Designing an antibody Fv against a head-tail connector protein

The target is the head-tail connector protein from Bacillota: MPTLQDVKDYLGIDYMDAATDRRLTQIISVANKYLEGSLGTGFPTEDPRVKELALIVIADLYDNHTLNEKVAGNIRRLVEDFSLQIRLDMRTAGEVV

The starting Fv (chains numbered sequentially, heavy residues prefixed H:, light L:, target residues unprefixed): VH: QVHLQQSGAELLRPGTSVKMSCKASGYSFSRFNIGWTKQRPGHGLEWIGDINLRKGELNYNEKFKGKATLTADKSSSTAYMQFSSLTSEDSAIYYCARAKRAGPTLPTFKYWGQGTSVTVSS VL: DIILTQDELSNPVTSGESVSISCRSSKSFLQLSPLDYLNWFLQRPGQSPQLLIYLALLQGSGVSDRFSGSGSGTDFTLEISRVKAEDVGVYYCQQSVQTPLTFGGGTKLEIK

The predicted pose of the binder on its target:
């Protein structure tokens, strides 16, 4: 998952503000739970493709202040494109164990 | 609230230069790329280049290297594009645009200026 | 350079119908990037380009749900349902996977 600093860099936020940092930390947590529900428990949080997807999700949540129907729709379409490939990678890694 | 205001139309003679401006407001000017596109009738849209103000990087389409010069003034929140040695092929509408996000490095242009019309007449 | 090819629409479209606009790439986007950074713009007569779709699939802020994107790799489609008079203009695909950034030649939408 992206760090708070990764998210701030992506959004173009170059200042320190405790309220903003708390809000972004909460959004990262929401995005993590959403991706877990969509990709499955134990999804590869450090995969570069997952990190890039997570930044997109976090940015849309930040812009809209909530997980509304439009943000949910955008996330769903993007995740559906990658979900089979990401889940196949997860199953292959788990099967080796 | 993000707004890009471009300079007015230009009527110019061949062999001269033009410098057009793009004044930004409603966001942190130094954090986002400003890109420029050219639109001629019948030729669609062409990316000229962009300036990454955060990193101080200039990216030019090779087609426009030596022709276009991209600069910016952070104190006035204004980006500039200068074209040299004008010909009739430079008659076009030129747009500035701001990237949707500060990264990744290759921009998706979300916010556009109104365009600057340049006419080069003989 | 990545060449984006857009087909012309063969006929003007009847208001209320659906239309699909294609964009084909000379290179697979997934050879160059983990995601399909393909954008769709509408340019209405006398206006600046408007971002409709980004990442091939995602609707831009303030964009009608009548616009949807699909495709991956080399073949991309913009679908417009219930076409309205306000949809008249030129549709451009544009890639952000490799410099130079390039646009398709445009697809003109007309209503009869």
């Amino acid at each position: 998952m992206p760090t708070l600093q990764d998210v701030k860099d992506y959004l173009g936020i170059d200042y320190m503000d405790a309220a903003t940092d708390r809000r972004l930390t909460q959004i990262i947590s929401v995005a993590n739970k959403y991706l877990e529900g969509s990709l499955g428990t134990g999804f590869p949080t450090e995969d570069p493709r997952v990190k890039e997807l997570a930044l997109i999700v976090i940015a849309d949540l930040y812009d809209n202040h909530t997980l509304n129907e439009k943000v949910a729709g955008n996330i769903r379409r993007l995740v559906e494109d990658f979900s089979l490939q990401i889940r196949l990678d997860m199953r292959t890694a788990g099967e080796v164990v | 609230q993000v707004h890009l205001q471009q300079s007015g139309a230009e009527l110019l003679r061949p062999g001269t230069s033009v410098k057009m401006s793009c004044k930004a407001s409603g966001y942190s000017f130094s954090r986002f790329n400003i890109g420029w596109t050219k639109q001629r009738p019948g030729h669609g849209l062409e990316w000229i280049g962009d300036i990454n103000l955060r990193k101080g990087e200039l990216n030019y389409n090779e087609k426009f290297k030596g022709k276009a010069t991209l600069t910016a003034d952070k104190s006035s929140s204004t980006a500039y594009m200068q074209f040299s040695s004008l010909t009739s092929e430079d008659s076009a509408i030129y747009y500035c645009a701001r990237a949707k996000r500060a990264g990744p490095t290759l921009p998706t242009f979300k916010y556009w200026g109104q365009g600057t019309s340049v006419t080069v007449s003989s | 350079d990545i060449i984006l090819t857009q087909d012309e629409l063969s006929n003007p479209v009847t208001s209320g119908e659906s239309v699909s606009i294609s964009c084909r790439s000379s290179k697979s986007f997934l050879q160059l990037s983990p995601l399909d950074y393909l954008n769709w713009f509408l340019q209405r007569p006398g206006q600046s380009p408007q971002l409709l779709i980004y990442l091939a699939l995602l609707q831009g802020s303030g964009v009608s749900d009548r616009f949807s994107g699909s495709g991956s790799g080399t073949d991309f489609t913009l679908e417009i349902s219930r076409v309205k008079a306000e949809d008249v203009g030129v549709y451009y695909c544009q890639q952000s996977v490799q410099t130079p950034l390039t646009f398709g030649g445009g697809t003109k939408l007309e209503i009869k």

All structures and effects described here are computed predictions, not measurements, and real binding may differ.

Problem: Categorise L:Gly60Val as affinity-enhancing, affinity-reducing or affinity-neutral.

Solution: It is predicted to be about neutral, so the starting design stays. In CDR-L2, the backbone of L:Gly60 hydrogen-bonds to the target's Lys70, whereas valine makes no lasting contact. That bond probably contributes little.

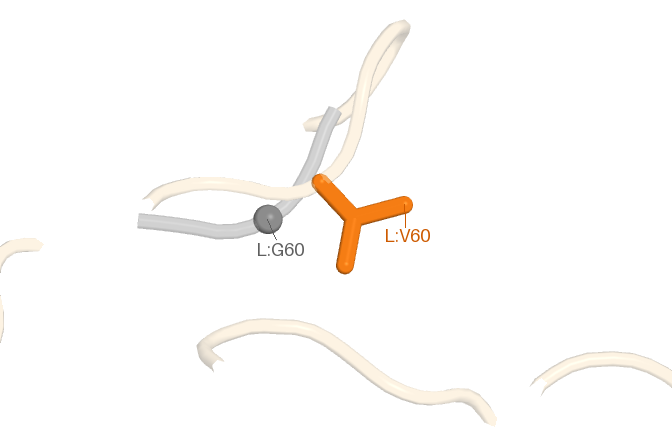
L:Gly60Val, with the old side chain gray and the new one orange; target residues, blue in close-ups, are too distant to be drawn here. Throughout, dashed lines are the polar contacts of just the one model drawn; the discussion ignores those that don't recur across predictions.

Problem: True or false: H:Arg31Asn+H:Ala102Val strengthens binding to the target.

Solution: False; predicted binding gets far weaker, and the mutant is dropped. H:Arg31 in CDR-H1 rests against Gly12 and forms a salt bridge with Asp14, while H:Ala102 in CDR-H3 hydrogen-bonds to Tyr10, backbone to backbone. The mutant cannot be placed reliably on the target. Lost charge or crowding by the branched valine could be responsible.

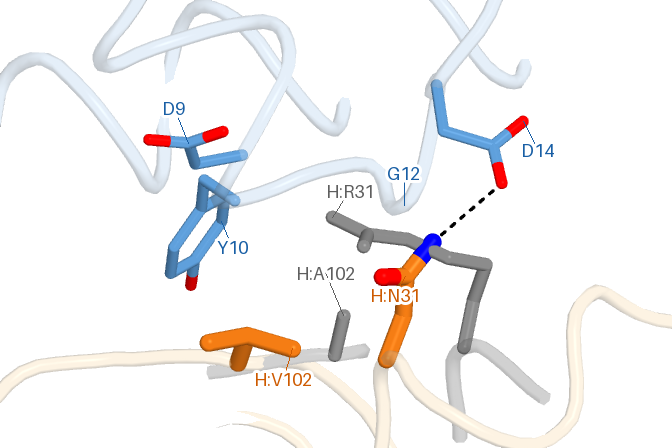
H:Arg31Asn+H:Ala102Val, with target Asp9, Tyr10, Gly12 and Asp14.

Problem: Is the effect of L:Leu57His on affinity positive, negative or null?

Solution: Negative, as modelled, so leucine stays. This CDR-L2 residue lies against Arg77, Leu78 and Asp81, its backbone hydrogen-bonded to Arg77. Histidine only grazes Asn74, Leu78 and Asp81, and both H:Arg101 and L:Tyr54 lose their bonds to Asp60. A polar ring seems to fit this helical surface less well.

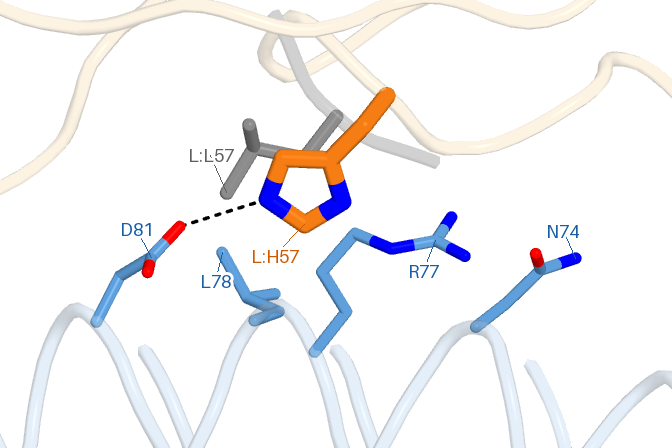
L:Leu57His, with target Asn74, Arg77, Leu78 and Asp81.

Problem: What consequence does H:Arg101Lys have for binding?

Solution: Binding is expected to become much weaker, and the change is discarded. H:Arg101 in CDR-H3 touches Tyr10 and Ala59 and forms salt bridges with Asp60 and Asp63. With lysine, no dependable arrangement emerges. Positive charge alone is apparently insufficient; arginine's flat, hydrogen-bonding end may be what fits.

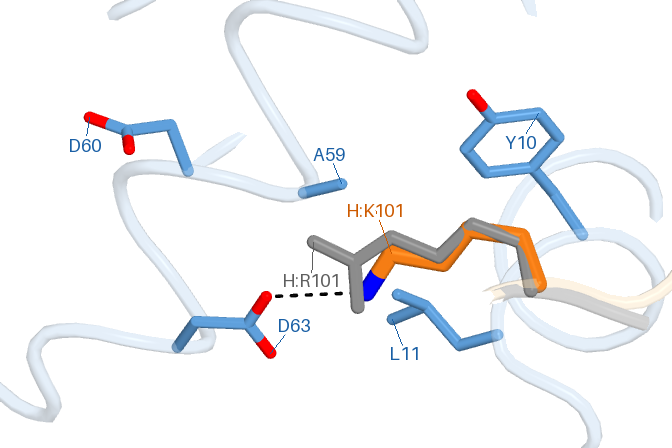
H:Arg101Lys, with target Tyr10, Ala59, Asp60 and Asp63.

Problem: Tell me whether the L:Leu58Ala mutant gains or loses affinity.

Solution: It loses predicted affinity and is not kept. L:Leu58 in CDR-L2 sits against Asn74 and Leu78. The mutant's placement is uncertain, but alanine is plausibly too short to cover this partly hydrophobic patch.

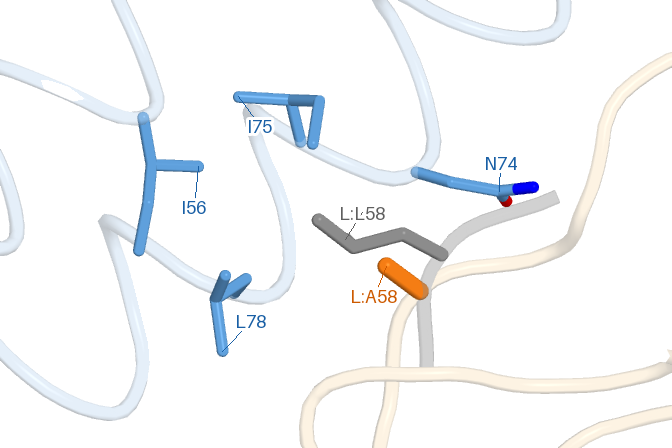
L:Leu58Ala, with target Ile56, Asn74, Ile75 and Leu78.

Problem: Is binding better after L:Tyr37Asn+L:Tyr54Arg, or not?

Solution: Not better. It is predicted to be worse, so both tyrosines stay. L:Tyr37 in CDR-L1 leans on Glu52 and hydrogen-bonds to it, and asparagine does neither. Arginine turns the hydrogen bond from framework L:Tyr54 to Asp60 into a salt bridge, while H:Arg31 loses its bridge to Asp14. The losses seem to outweigh the gain, though neither change is isolated.

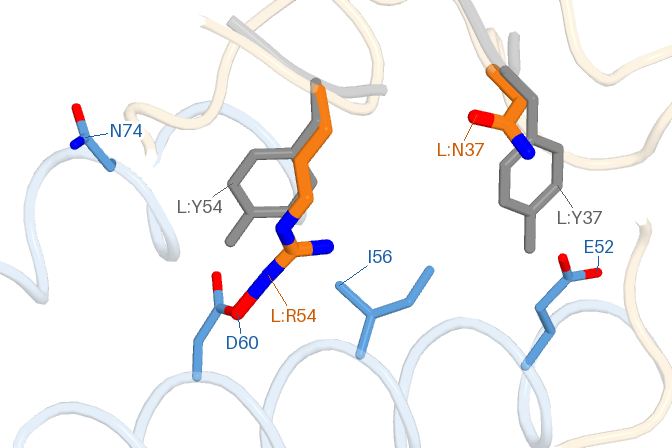
L:Tyr37Asn+L:Tyr54Arg, with target Glu52, Ile56, Asp60 and Asn74.

Problem: Categorise L:Gly60Tyr+L:Ser61Ala as affinity-enhancing, affinity-reducing or affinity-neutral.

Solution: Strongly affinity-reducing in the prediction, and set aside. Beforehand, L:Gly60 bonds to Lys70 and L:Ser61 brushes it; afterwards the complex is poorly defined. Valine at L:60 gives up that bond at no evident cost, so these contacts do not explain the drop.

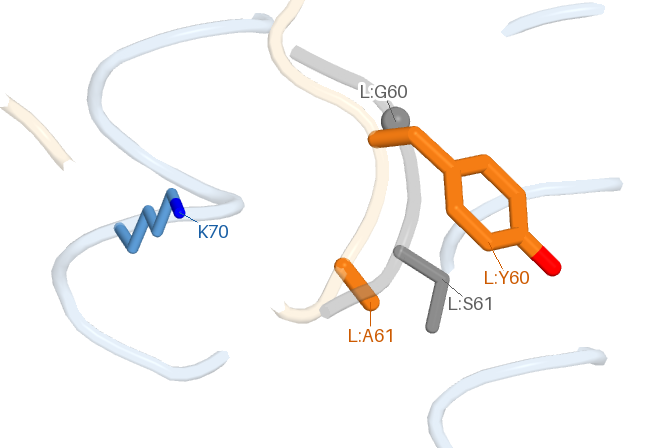
L:Gly60Tyr+L:Ser61Ala, with target Lys70.

Problem: True or false: H:Ser28Ala+L:Gly60Asp strengthens binding.

Solution: False; modelled binding is essentially unchanged, and neither change is kept. H:Ser28 in CDR-H1 skims Asp14, and alanine touches Gly12 and Asp14 just as lightly. L:Asp60 loses the Lys70 bond, which again looks dispensable.

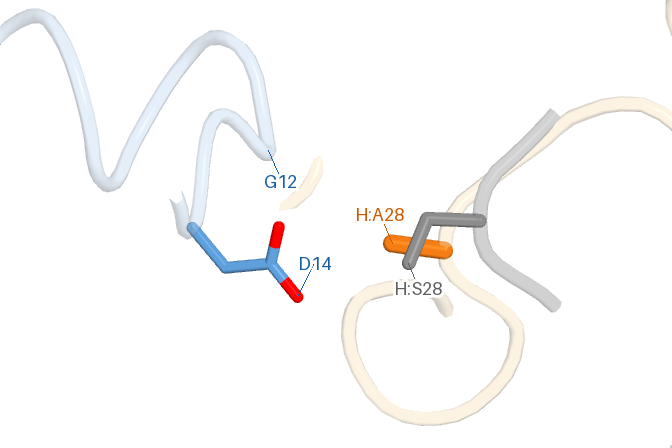
H:Ser28Ala, with target Gly12 and Asp14.

Problem: Is the effect of H:Arg101Glu+L:Tyr37Met positive, negative or null?

Solution: The computed effect is strongly negative, so the mutant is dropped. It has no reliable placement, but glutamate would probably be repelled by Asp60 and Asp63, arginine's former partners. Methionine also lacks the hydroxyl that tyrosine can offer Glu52. Either change, or both, may matter.

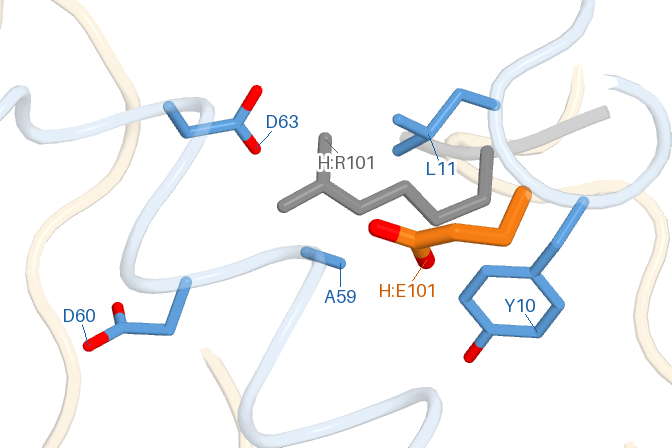
H:Arg101Glu, with target Tyr10, Ala59, Asp60 and Asp63.

Problem: What consequence does L:Pro34Glu have for binding?

Solution: Essentially none is predicted, and the change is not adopted. L:Pro34 in CDR-L1 rests on Arg49 and Glu52. Glutamate keeps only the Arg49 contact and adds a salt bridge there, but H:Arg101 loses its bridge to Asp60 and L:Tyr37 no longer presses against Glu52. Gain and losses may cancel.

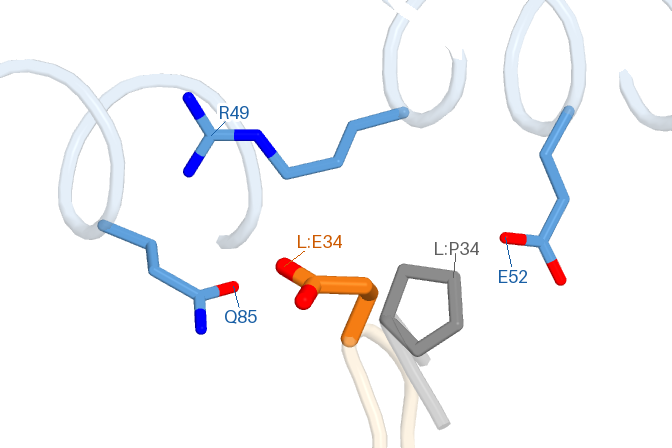
L:Pro34Glu, with target Arg49, Glu52 and Gln85.

Problem: Tell me whether the H:Ala102Leu mutant gains or loses affinity.

Solution: It is expected to lose affinity, so alanine stays. The backbone bond to Tyr10 gives way to a faint touch, and the links from H:Arg31 to Asp14 (salt bridge) and L:Tyr54 to Asp60 (hydrogen bond) break. The larger side chain probably stops CDR-H3 from seating closely.

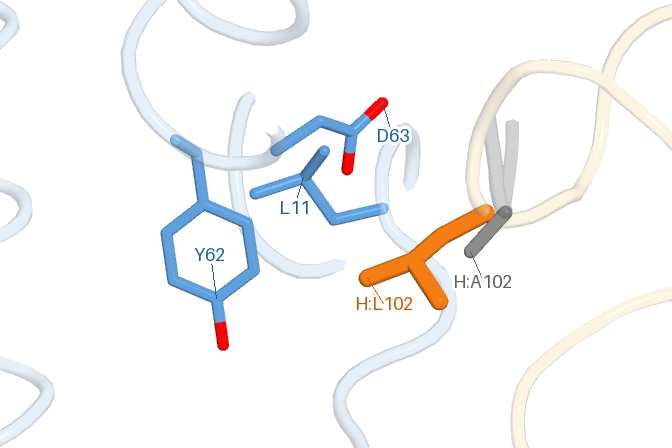
H:Ala102Leu, with the old binder laid onto the new pose beside target Leu11, Tyr62 and Asp63.

Problem: Is binding better after L:Leu35Met, or not?

Solution: Not better; predicted binding is about the same, so leucine stays. L:Leu35 in CDR-L1 contacts Glu52 and Phe82, whereas methionine contacts Arg49 and Glu52. Salt bridges to Asp14 and Asp60 disappear, as does the packing of L:Tyr37 against Glu52. Even so, a similarly sized hydrophobic residue seems an adequate substitute.

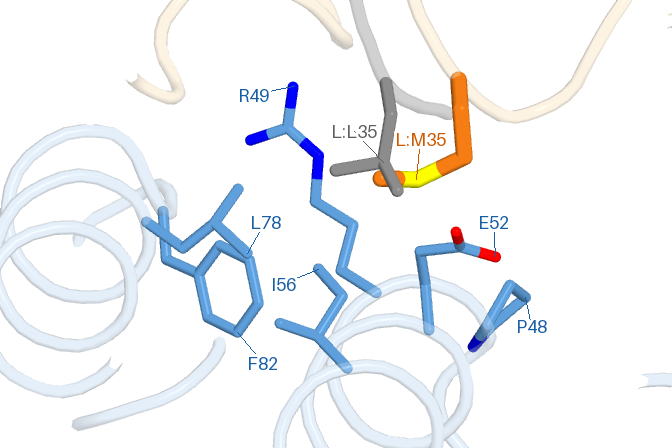
L:Leu35Met, with target Arg49, Glu52, Phe82 and their neighbours.

Problem: Categorise L:Gln31Glu+L:Pro34Ala as affinity-enhancing, affinity-reducing or affinity-neutral.

Solution: Affinity-enhancing, as modelled, and this mutant becomes the best design so far. Neither residue at L:31 makes a lasting target contact, and L:Ala34 keeps proline's contact with Arg49 but not Glu52. H:Arg31 switches its salt bridge from Asp14 to Asp9, and L:Leu35 leaves Phe82. These contacts do not readily explain the gain. Removing proline may relax CDR-L1, or glutamate may attract Arg49 from a distance.

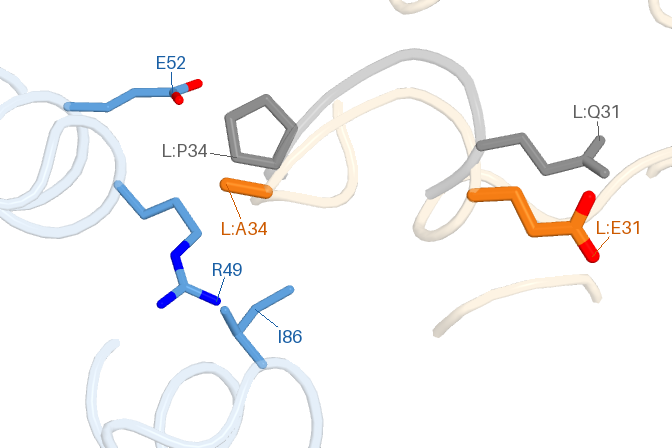
L:Gln31Glu+L:Pro34Ala, with target Arg49, Glu52 and Ile86.

Problem: True or false: adding H:Phe32Leu+H:Arg101Gln to the best design so far strengthens binding.

Solution: False; computed binding gets far weaker, and both changes are discarded. H:Phe32 in CDR-H1 covers Leu11 and Gly12, while H:Arg101 meets Tyr10 and Ala59 and pairs with Asp63. The mutant finds no convincing position, perhaps because two smaller side chains leave this region underfilled.

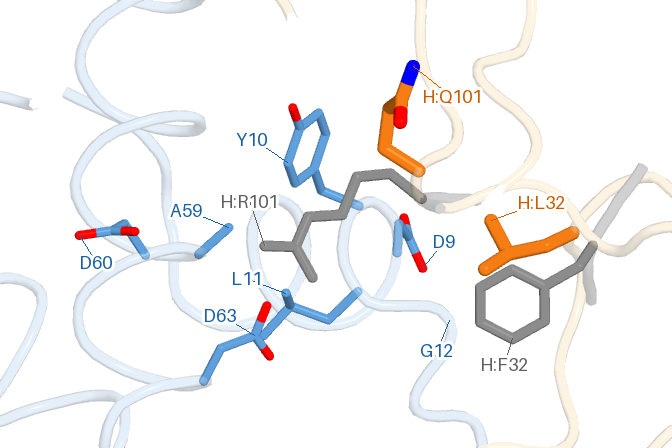
H:Phe32Leu+H:Arg101Gln, with target Tyr10, Leu11, Gly12, Ala59 and Asp63.

Problem: Is the effect of H:Arg101Tyr on affinity positive, negative or null?

Solution: Positive in the prediction, making this the best design so far. Tyrosine keeps the Tyr10 and Ala59 contacts, adds packing against Leu11 and Asp63, and replaces the Asp63 salt bridge with a hydrogen bond. H:Gly103 gains a backbone bond to Tyr10, and L:Leu58 reaches Ile75. Together with the lysine mutant, this suggests that a broad, flat hydrogen-bond donor matters more here than positive charge.

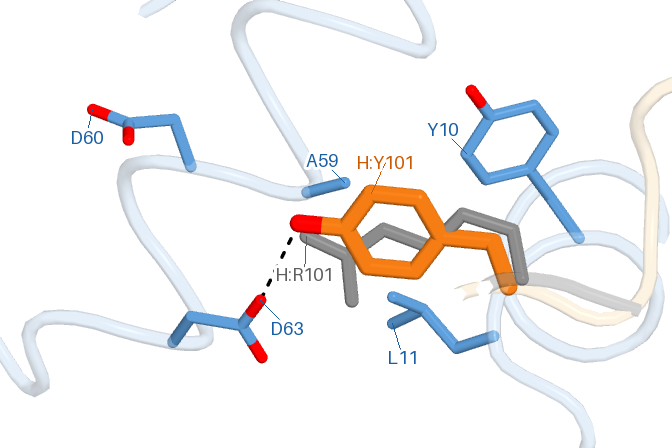
H:Arg101Tyr, with target Tyr10, Leu11, Ala59, Asp60 and Asp63.

Problem: What consequence does L:Tyr37Gly have for binding?

Solution: Predicted binding becomes much weaker than in the best design so far, so tyrosine stays. Glycine loses both the hydrogen bond and the packing at Glu52, and H:Gly103 lets go of Tyr10. A new contact between L:Ala34 and Phe82 does not compensate. The ring may help position both chains.

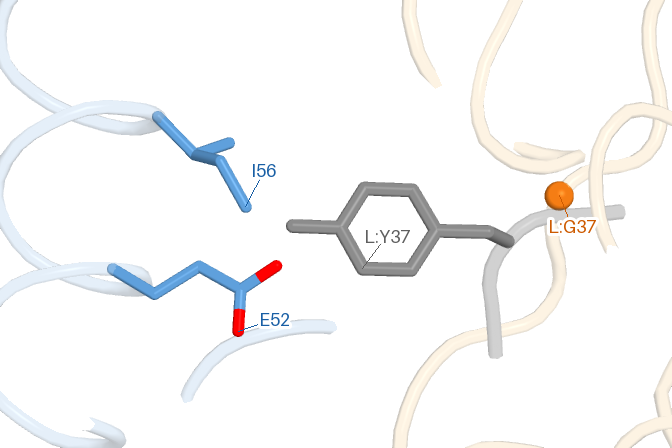
L:Tyr37Gly, with target Glu52 and Ile56.

Problem: Tell me whether the L:Tyr37Ser mutant gains or loses affinity.

Solution: It loses much predicted affinity and is dropped. Serine has a hydroxyl but seems too short to reach Glu52. L:Ala34 picks up Phe82 and L:Leu55 picks up Leu78, yet H:Tyr101 stops packing against Asp63, and Tyr10 loses its bond to H:Gly103 and its packing with H:Pro104. Again, the disturbance spreads to CDR-H3.

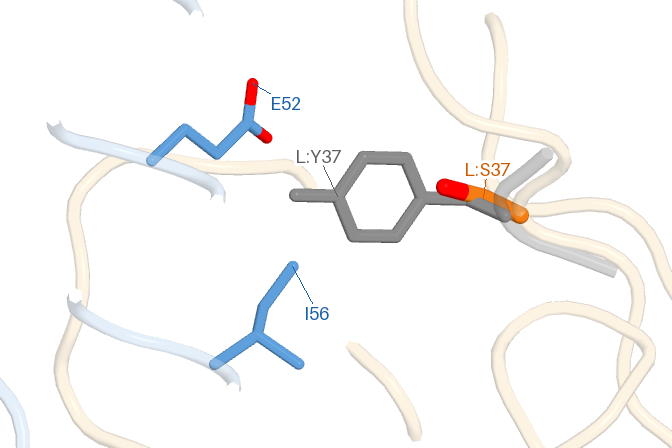
L:Tyr37Ser, with target Glu52 and Ile56.

The best design overall carries L:Gln31Glu+L:Pro34Ala+H:Arg101Tyr. It is predicted to bind far better than the start, with moderate confidence in the modelled interface.

Its sequence is: VH: QVHLQQSGAELLRPGTSVKMSCKASGYSFSRFNIGWTKQRPGHGLEWIGDINLRKGELNYNEKFKGKATLTADKSSSTAYMQFSSLTSEDSAIYYCARAKYAGPTLPTFKYWGQGTSVTVSS VL: DIILTQDELSNPVTSGESVSISCRSSKSFLELSALDYLNWFLQRPGQSPQLLIYLALLQGSGVSDRFSGSGSGTDFTLEISRVKAEDVGVYYCQQSVQTPLTFGGGTKLEIK

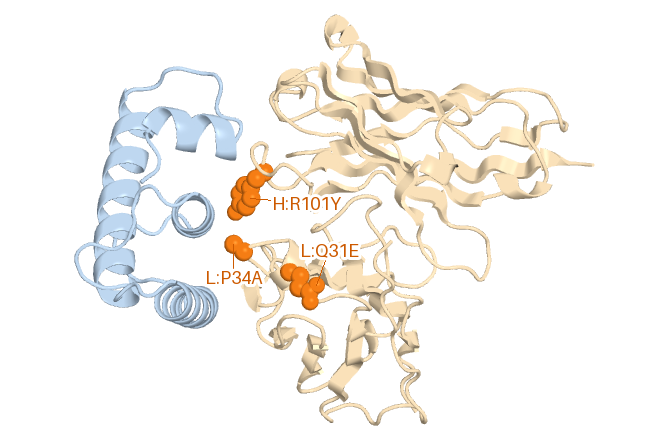
The whole final complex, with the target pale blue, the binder pale orange and the side chains of L:Gln31Glu+L:Pro34Ala+H:Arg101Tyr as orange spheres.

In the heavy chain, the predictions favor tyrosine at H:101, lying against Tyr10, Leu11 and Ala59 and hydrogen-bonding to Asp63. Beside it, the small H:Ala102 and H:Gly103 bond to the backbone of Tyr10. H:Phe32 covers Leu11 and Gly12, while the basic H:Arg31, H:Arg54 and H:Lys100 pair with Asp14, Asp9 and Asp63, respectively.

In the light chain, they favor tyrosine at L:37 to reach Glu52, leucines at L:57 and L:58 against the helix around Leu78, and L:Glu31 with L:Ala34 as a pair. Methionine at L:35 and valine or aspartate at L:60 appear tolerated.

The predictions argue against shortening L:Tyr37 or L:Leu58, enlarging H:Ala102, and placing histidine at L:57 or lysine at H:101. Glutamate and glutamine at H:101 and tyrosine at L:60 also fare badly, though each is seen only alongside another change. Overall, close fit and well-placed hydrogen bonds appear to count for more on this target than an extra salt bridge.